Client: The target is an antibiotic biosynthesis monooxygenase from Geodermatophilus, with this sequence: MSTAILINCFEVAPDQDERFLTLWKQADELLRSRGGYRSTCLHKALGPQARFRYINVAELDAVETWQSIVSSPGFGAIAEQMRQFQPSPGLYAVEISHTVPSTEPA

The starting binder is an antibody Fv: VH: QVQLVQSGAEVKKPGSSVKVSCRASGGSLYYYGVSWVRQAPGQGLEWMGGILQMYGVLHYAQKFQGRVTITADASTSTAYMELSSLRSEDTAVYYCARTGTEDDDSYGTYGLPFGYWGQGTLVTVSS VL: AIRMTQSPSSVSASVGDRVTITCRASQSISKYLAWYQQKPGKAPKLLIYSASTLQSGVPSRFSGSGSGTDFTLTISSLQPEDFATYYCQQYDTLTRTFGPGTKVDIK

The predicted pose of the binder on its target:
């Protein structure tokens, strides 16, 4: 079974952070409750020059399970509300992975 | 509103392939689920598979796995269904259908019933 | 795949009659059931979704009910334009499944 990575990029105005995070948490709860991904990490841009204010990176155990959830009737309501943030999702495979050991722990 | 226009009728020989197109007017197919449904003469409706490009959803009914290929081209708002190794029992009308209802146009989801249908494409498989 | 059955397979009825069509799923599909009408030579038309919600432009004589595994489509007063085949369809799972259809004929 190959591991798939969902990456979703969002365009969010700074005054819309609270609205976006509320909606994102609803999507997250639905996906977690149904086994939609193994892990997820929502990243916020450190500075204003980044094109996407938020990027979500999720590891999927089974692409079919995730596809089933986002294809469900319940997910559609959340997807419609997220439309305003112009989501740009994609599915990726890990092509190259490295972990560099820390040399300065404390 | 959204109209789905399919390619014309085709006559095919056993063992060949057919590719049916479905073009949407009034909106991109990238954000919306598109399915293919067939109906043999005198028979019921049979779901073949569907695609939602936005979220990478691509799924085929078990019966057609390995013979059907569903694709879509967002730049032309056109979906395609290709069926290979044709047999006489593949003679049917092939419909494309897009998800949506009065209350929900199904943006970003595949999980709604089929509110929009193409006119159907008759594929006849005979020698 | 979820199996769908319909009963009856056909019915002959007069204009003005009440017609009831049932649909049964092999497992619970909650309320995620649609009904379609199809006339000869034409594409199916969505009538009802979420078991009981009428699609726009569908006459109020059509109604749907049920949840779980048992669902019903009712035509309260059959009209000449209602002669068609009616299909139920579950959309709870990624693999969609239609019922075998119920043909309604005028007699």
């Amino acid at each position: 079974m190959s591991t798939a990575i969902l990456i979703n990029c969002f365009e969010v105005a700074p005054d819309q952070d609270e609205r976006f995070l509320t909606l994102w948490k609803q999507a997250d709860e639905l996906l977690r409750s149904r086994g939609g991904y193994r892990s997820t990490c929502l990243h916020k841009a450190l500075g204003p020059q980044a094109r996407f204010r938020y990027i979500n990176v999720a590891e999927l155990d089974a692409v079919e399970t995730w596809q089933s959830i986002v294809s469900s009737p319940g997910f559609g309501a959340i997807a419609e509300q997220m439309r305003q943030f112009q989501p740009s999702p994609g599915l990726y495979a890990v092509e190259i992975s490295h972990t560099v050991p820390s040399t300065e722990p404390a | 509103q959204v109209q789905l226009v399919q390619s014309g009728a085709e006559v095919k020989k056993p063992g060949s392939s057919v590719k049916v197109s479905c073009r949407a007017s009034g909106g991109s197919l990238y954000y919306y689920g598109v399915s293919w449904v067939r109906q043999a003469p005198g028979q019921g409706l049979e779901w073949m598979g569907g695609i939602l490009q936005m979220y990478g959803v691509l799924h085929y009914a078990q019966k057609f796995q390995g013979r059907v290929t569903i694709t879509a081209d967002a730049s032309t708002s056109t979906a395609y269904m290709e069926l290979s190794s044709l047999r006489s029992e593949d003679t049917a009308v092939y419909y494309c259908a897009r998800t949506g209802t009065e209350d929900d146009d199904s943006y970003g989801t595949y999980g709604l019933p089929f509110g929009y249908w193409g006119q159907g494409t008759l594929v006849t498989v005979s020698s | 795949a979820i199996r769908m059955t319909q009963s009856p397979s056909s019915v002959s009825a007069s204009v003005g009659d009440r017609v009831t069509i049932t649909c049964r799923a092999s497992q619970s599909i909650s309320k995620y059931l649609a009904w379609y009408q199809q006339k000869p030579g034409k594409a199916p038309k969505l009538l009802i979704y979420s078991a009981s919600t009428l699609q726009s432009g569908v006459p109020s004589r059509f109604s749907g009910s049920g949840s779980g595994t048992d669902f019903t489509l009712t035509i309260s007063s059959l009209q000449p334009e209602d002669f068609a085949t009616y299909y139920c369809q579950q959309y709870d799972t990624l693999t969609r499944t239609f019922g075998p259809g119920t043909k309604v004929d005028i007699k």

Where do they meet?

Consultant: The site is mainly a helical stretch of the target from W66 to R83, together with nearby P87 and the strand residues L6, N8 and P89 to L91. Heavy-chain CDR-H2 lies against target W66, Q67, F75, P87 and P89, while CDR-H3 reaches from target V70 to R83. Light-chain Y32 and Y91 rest on target P73. Numbering is sequential along each chain, without an antibody scheme. Every structure here, and every gain, loss or lack of change, is computed rather than measured.

Client: What does Y to W at position 55 of the heavy chain do?

Consultant: It is predicted to strengthen binding. The CDR-H2 tyrosine sits against target W66, F75 and P89. Tryptophan keeps these and adds target L6 and V70, suggesting that its larger ring system fills this hydrophobic patch better. Heavy-chain Y107 also gains contact with target A79, and heavy-chain Y110 forms a backbone hydrogen bond with target V70. The replacement is carried forward.

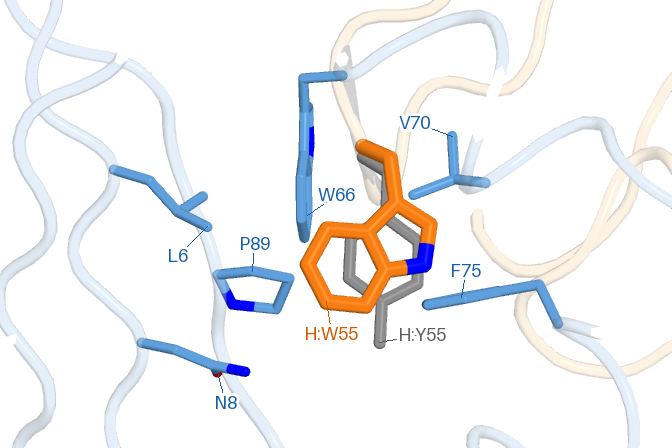
Heavy-chain Y to W at position 55, with the old side chain gray, the new one orange, and target L6, W66, V70, F75 and P89 blue. Only one of the repeated predictions is pictured each time, with dashes for its possible hydrogen bonds; only those that persist from model to model count as bonds in the text.

Client: How about heavy-chain V to H at position 57 with light-chain Y to I at position 32?

Consultant: The calculation strongly disfavors the pair. Heavy-chain V57 lies against target Q67, and light-chain Y32, in CDR-L1, against target P73. The variant cannot be placed reliably on the target, so its contacts are unknown, and neither replacement can be singled out.

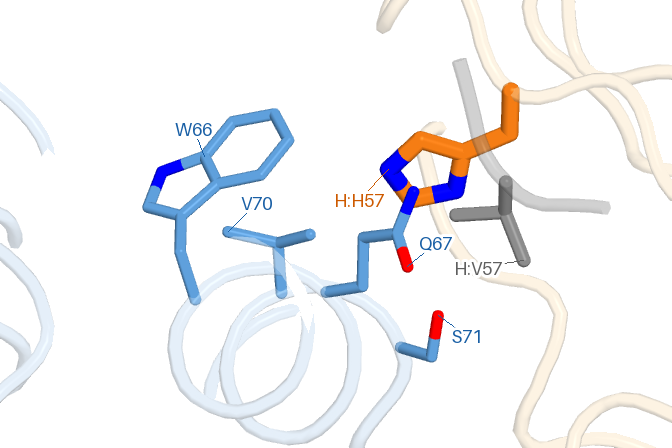
Heavy-chain V to H at position 57, with target W66, Q67, V70 and S71.

Client: And heavy-chain Y to R at position 107?

Consultant: Binding is predicted to weaken. This CDR-H3 tyrosine rests on target A79 and R83, whereas arginine finds no lasting partner, perhaps because target R83 repels it. The binder shifts: heavy-chain W55 gains target Q67, G90 and L91 but leaves L6, heavy-chain M54 leaves target P87, and heavy-chain Y32 loses its hydrogen bond to target R83.

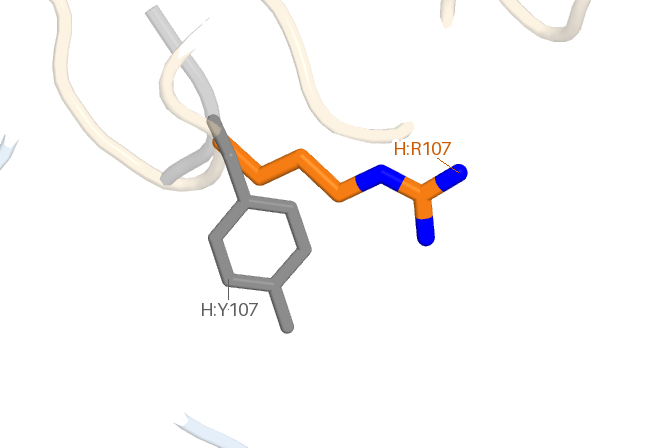
Heavy-chain Y to R at position 107, with the old binder laid onto the new pose and no target residue near enough to draw.

Client: What about Y to N at position 107 plus T to I at position 109, both heavy-chain?

Consultant: Together they are predicted to weaken binding greatly. Asparagine keeps contact with target R83 but not A79. Isoleucine still meets target G76, but loses target F75 and the hydrogen bond that threonine makes to the backbone of target V70. Losing either the aromatic ring or the threonine hydroxyl could matter; this variant cannot separate them.

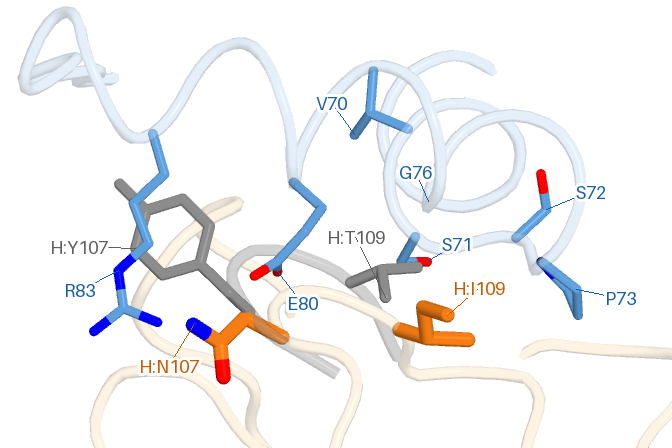
Heavy-chain Y to N at position 107 and T to I at position 109, with target V70, G76, E80 and R83.

Client: How does heavy-chain G to S at position 108 fare?

Consultant: It is heavily disfavored by the calculation. The CDR-H3 glycine only grazes target F75 and A79, and with serine no dependable bound arrangement emerges. The loop may need glycine's small size or backbone freedom, though the contacts cannot establish that.

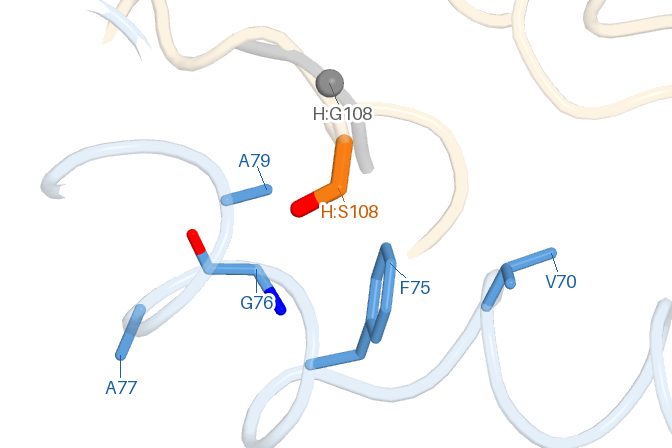
Heavy-chain G to S at position 108, with target V70, F75, G76 and A79.

Client: What happens with heavy-chain G to V at position 56?

Consultant: The calculation disfavors it. Valine retains this CDR-H2 position's backbone hydrogen bond to target Q67 and adds contact with target L91. Over in CDR-H3, however, heavy-chain D105 loses its salt bridge with target R83, and heavy-chain Y107 leaves target A79. Those losses may outweigh the local gain.

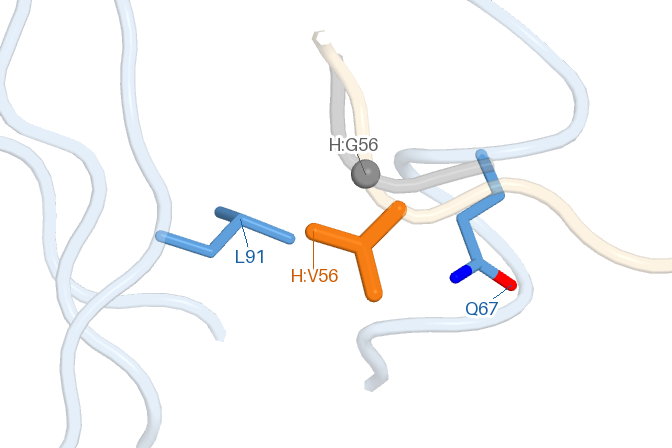
Heavy-chain G to V at position 56, with target Q67 and L91.

Client: And L to E at position 58 with G to F at position 111, both heavy-chain?

Consultant: Predicted binding is much weaker. Heavy-chain L58 only brushes target Q67, and heavy-chain G111 lies lightly along target V70 to P73. The variant gives no trustworthy complex. A phenyl ring might crowd CDR-H3 against the target, but the new charge in CDR-H2 could also be responsible.

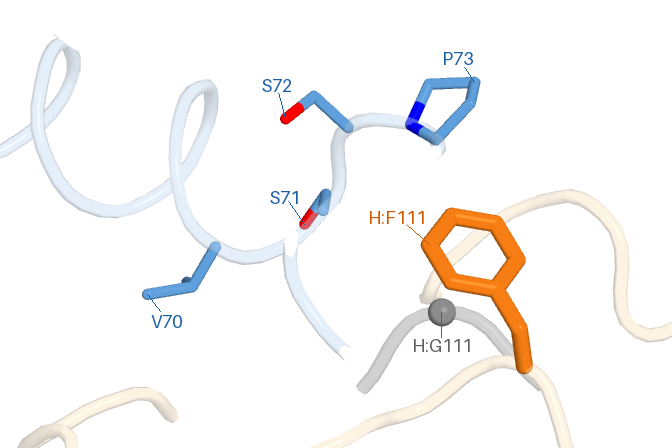
Heavy-chain G to F at position 111, with target V70, S71, S72 and P73.

Client: Suppose the heavy chain takes G to I at position 56 and G to S at position 111?

Consultant: That combination is favored by the calculation and becomes the best design so far. Isoleucine keeps the backbone hydrogen bond to target Q67 and reaches target G90 and L91. Serine turns a glancing approach into a hydrogen bond to the backbone of target S71 and contact with target P73. Meanwhile, heavy-chain W55 trades target L6 for A79. Both new side chains plausibly fill gaps, but this variant alone cannot divide the credit.

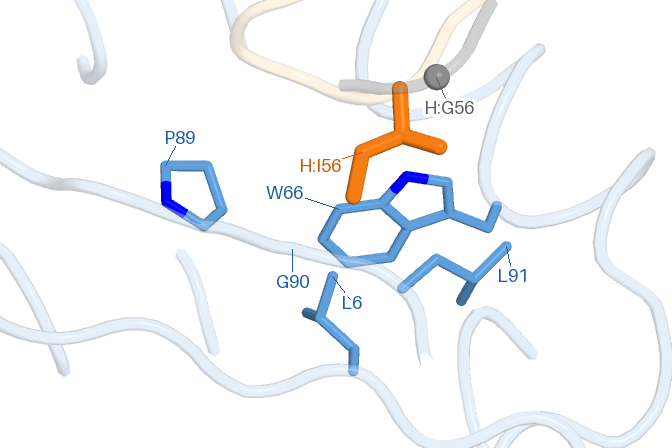
Heavy-chain G to I at position 56, with target L6, W66, P89, G90 and L91.

Client: What does heavy-chain S to G at position 111 do from there?

Consultant: The reversal is predicted to weaken binding. Glycine still hydrogen-bonds to target S71, backbone to backbone, but the contact with target P73 disappears. Serine therefore contributes in its own right, probably by fitting against the proline ring, and it stays.

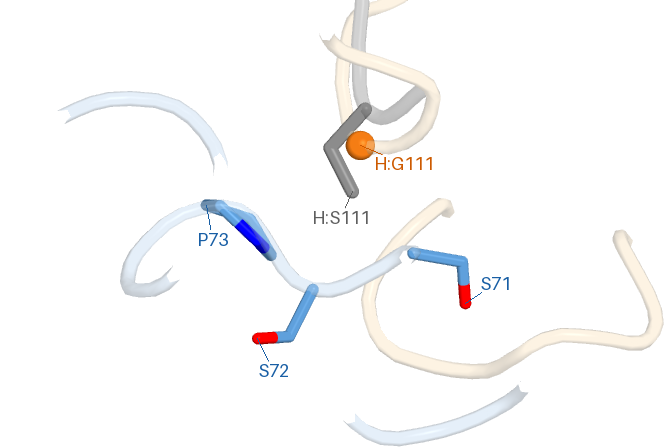
Heavy-chain S to G at position 111, with target S71, S72 and P73.

Client: How about heavy-chain L to K at position 112?

Consultant: Binding is predicted to strengthen. Leucine at this CDR-H3 position has no consistent target contact, while lysine forms a salt bridge with target E80. A positive charge may be especially welcome because the acidic heavy-chain D104 also lies near that glutamate. Lysine is carried forward.

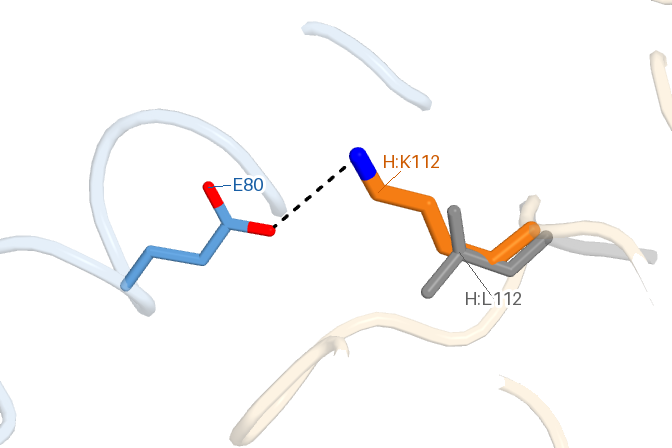
Heavy-chain L to K at position 112, with target E80.

Client: And heavy-chain I to F at position 56?

Consultant: The calculation favors it, making this the best design so far. Phenylalanine keeps target G90 and L91 and extends to target L6, W66 and P89. The backbone hydrogen bond to target Q67 goes, and heavy-chain W55 no longer packs against target W66, while light-chain L94 gains target Q67. Broader hydrophobic coverage by the ring seems to more than repay the losses.

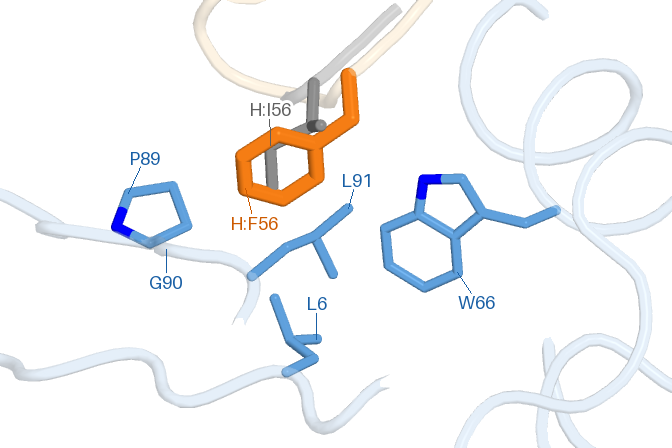
Heavy-chain I to F at position 56, with target L6, W66, P89, G90 and L91.

Client: What about Y to F at position 107 with S to G at position 111, both heavy-chain?

Consultant: This variant is predicted to weaken binding sharply. Beforehand, heavy-chain Y107 lies on target R83 and heavy-chain S111 on target P73. Afterward, the binder's placement is too uncertain to read contacts. The pair does not show whether the tyrosine hydroxyl matters.

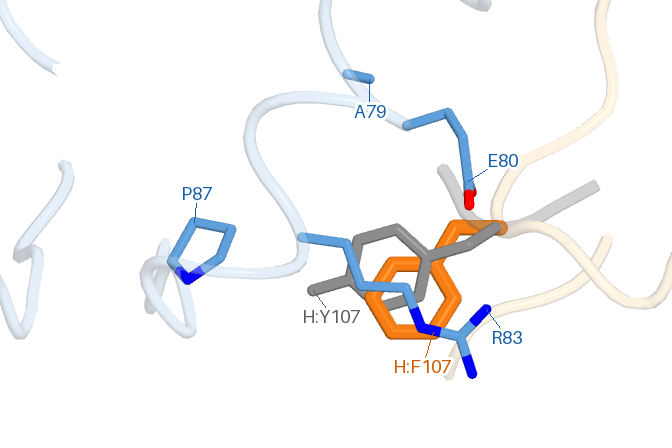
Heavy-chain Y to F at position 107, with target A79, E80, R83 and P87.

Client: And heavy-chain S to G at position 111 alone, in the present design?

Consultant: It is strongly disfavored by the calculation. Without the serine that meets target P73, no reliable complex emerges. The penalty is larger than for the earlier reversal, so it appears to depend on the surrounding design. It could also account for the preceding result without any harm from phenylalanine.

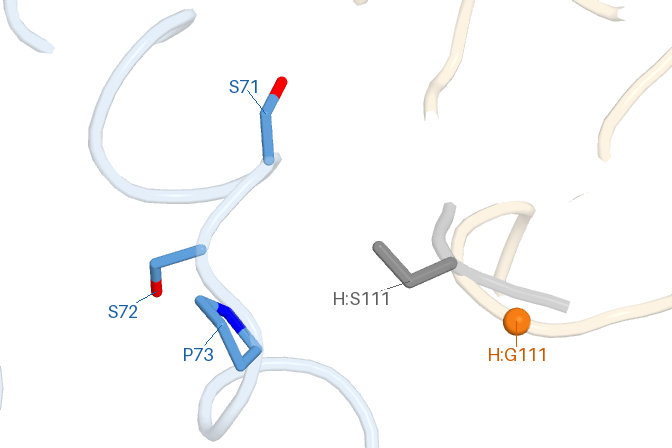
Heavy-chain S to G at position 111, beside target S71, S72 and P73.

Client: What comes of heavy-chain Y to I at position 107?

Consultant: A large weakening of binding is predicted. Isoleucine preserves contact with target R83 and even adds packing and a backbone hydrogen bond to target E80, so the local contacts do not explain the result. The cost may lie in CDR-H2, where heavy-chain M54 loses target P87 and P89 and heavy-chain W55 rearranges its contacts.

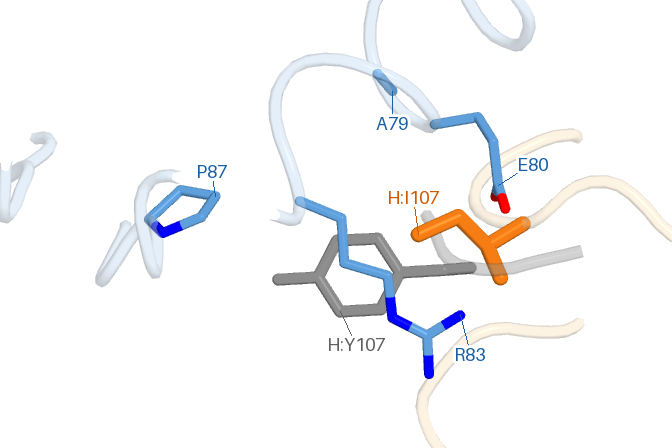
Heavy-chain Y to I at position 107, with target A79, E80, R83 and P87.

Client: How does heavy-chain S to Q at position 106 compare?

Consultant: The calculation disfavors it. Either residue merely skims target E80, but with glutamine, heavy-chain T109 loses its hydrogen bonds to target E80 and the backbone of target G76. The longer side chain may unsettle CDR-H3, despite a new backbone hydrogen bond between heavy-chain S111 and target S71.

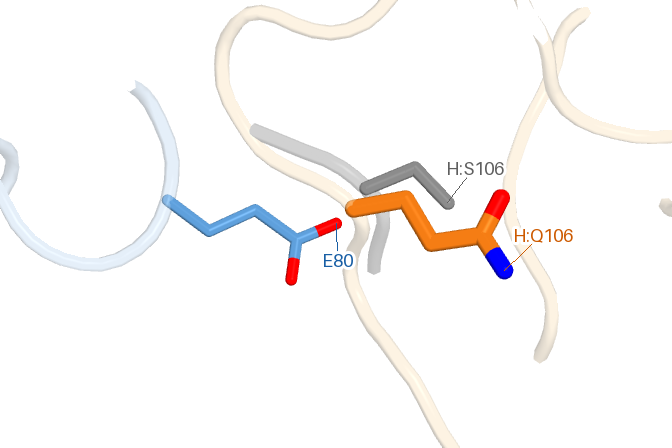
Heavy-chain S to Q at position 106, with target E80.

Client: What about heavy-chain Y to W at position 30?

Consultant: Predicted binding is essentially unchanged. The CDR-H1 tyrosine hydrogen-bonds to the backbone of target P89, whereas tryptophan makes only faint contact there. That bond apparently adds little, or its loss is offset. Tyrosine stays.

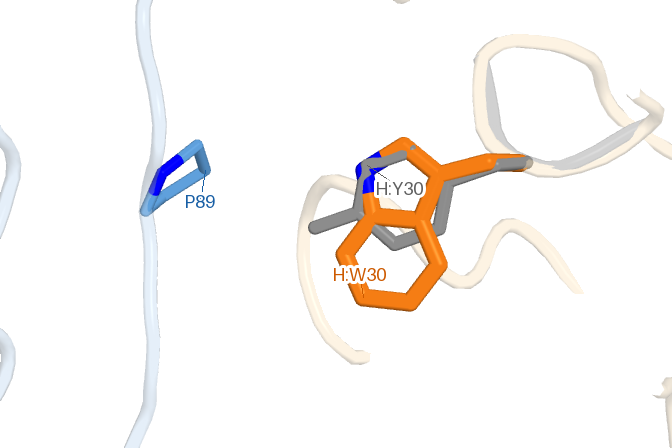
Heavy-chain Y to W at position 30, with target P89.

Client: And heavy-chain Y to T at position 107?

Consultant: It is predicted to weaken binding markedly. Where tyrosine lies against target R83, the short threonine hardly reaches target E80 or R83. Heavy-chain D105 also loses its salt bridge with target R83, and heavy-chain W55 and F56 lose target A79 and W66, respectively. The ring may help seat both loops.

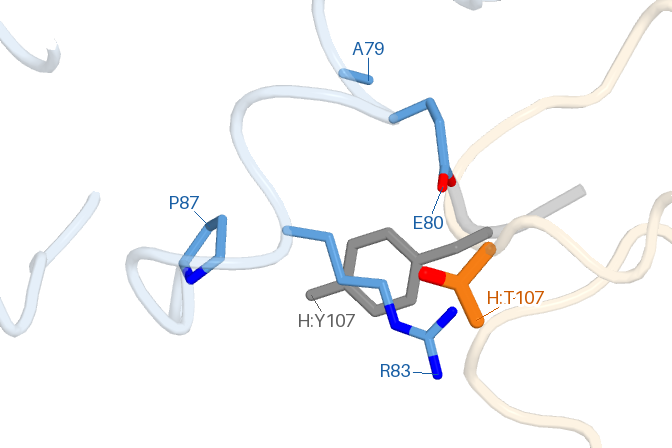
Heavy-chain Y to T at position 107, with target A79, E80, R83 and P87.

Client: Which design is best overall?

Consultant: The one with heavy-chain Y to W at position 55, G to F at position 56, G to S at position 111 and L to K at position 112, and an unchanged light chain. It is predicted to bind far more strongly than the start, with a confidently modelled interface. Its sequence is: VH: QVQLVQSGAEVKKPGSSVKVSCRASGGSLYYYGVSWVRQAPGQGLEWMGGILQMWFVLHYAQKFQGRVTITADASTSTAYMELSSLRSEDTAVYYCARTGTEDDDSYGTYSKPFGYWGQGTLVTVSS VL: AIRMTQSPSSVSASVGDRVTITCRASQSISKYLAWYQQKPGKAPKLLIYSASTLQSGVPSRFSGSGSGTDFTLTISSLQPEDFATYYCQQYDTLTRTFGPGTKVDIK

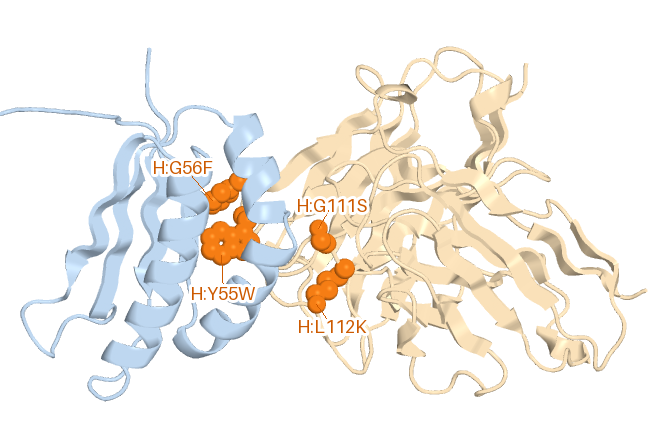
The whole final complex, with the target pale blue, the binder pale orange, and side chains that differ from the start as orange spheres.

Client: So what does this target want from a binder?

Consultant: The predictions favor large aromatics at heavy-chain positions 55 and 56, covering the hydrophobic surface around target L6, W66, V70, F75 and P89 to L91. In CDR-H3 they favor a small serine at position 111 against target P73, lysine at 112 opposite target E80, and tyrosine at 107 along target R83. The favored design also retains heavy-chain M54 on target P87 and P89, the salt bridge of heavy-chain D105, the hydrogen bonds of heavy-chain T109, and light-chain Y32 on target P73, though no variant isolates these.

On the heavy chain, the predictions argue against arginine, isoleucine or threonine at 107, serine at 108, glutamine at 106, valine at 56 and a return to glycine at 111. They also favor judging each replacement across the whole interface, since a contact gained in one loop can come with losses in another.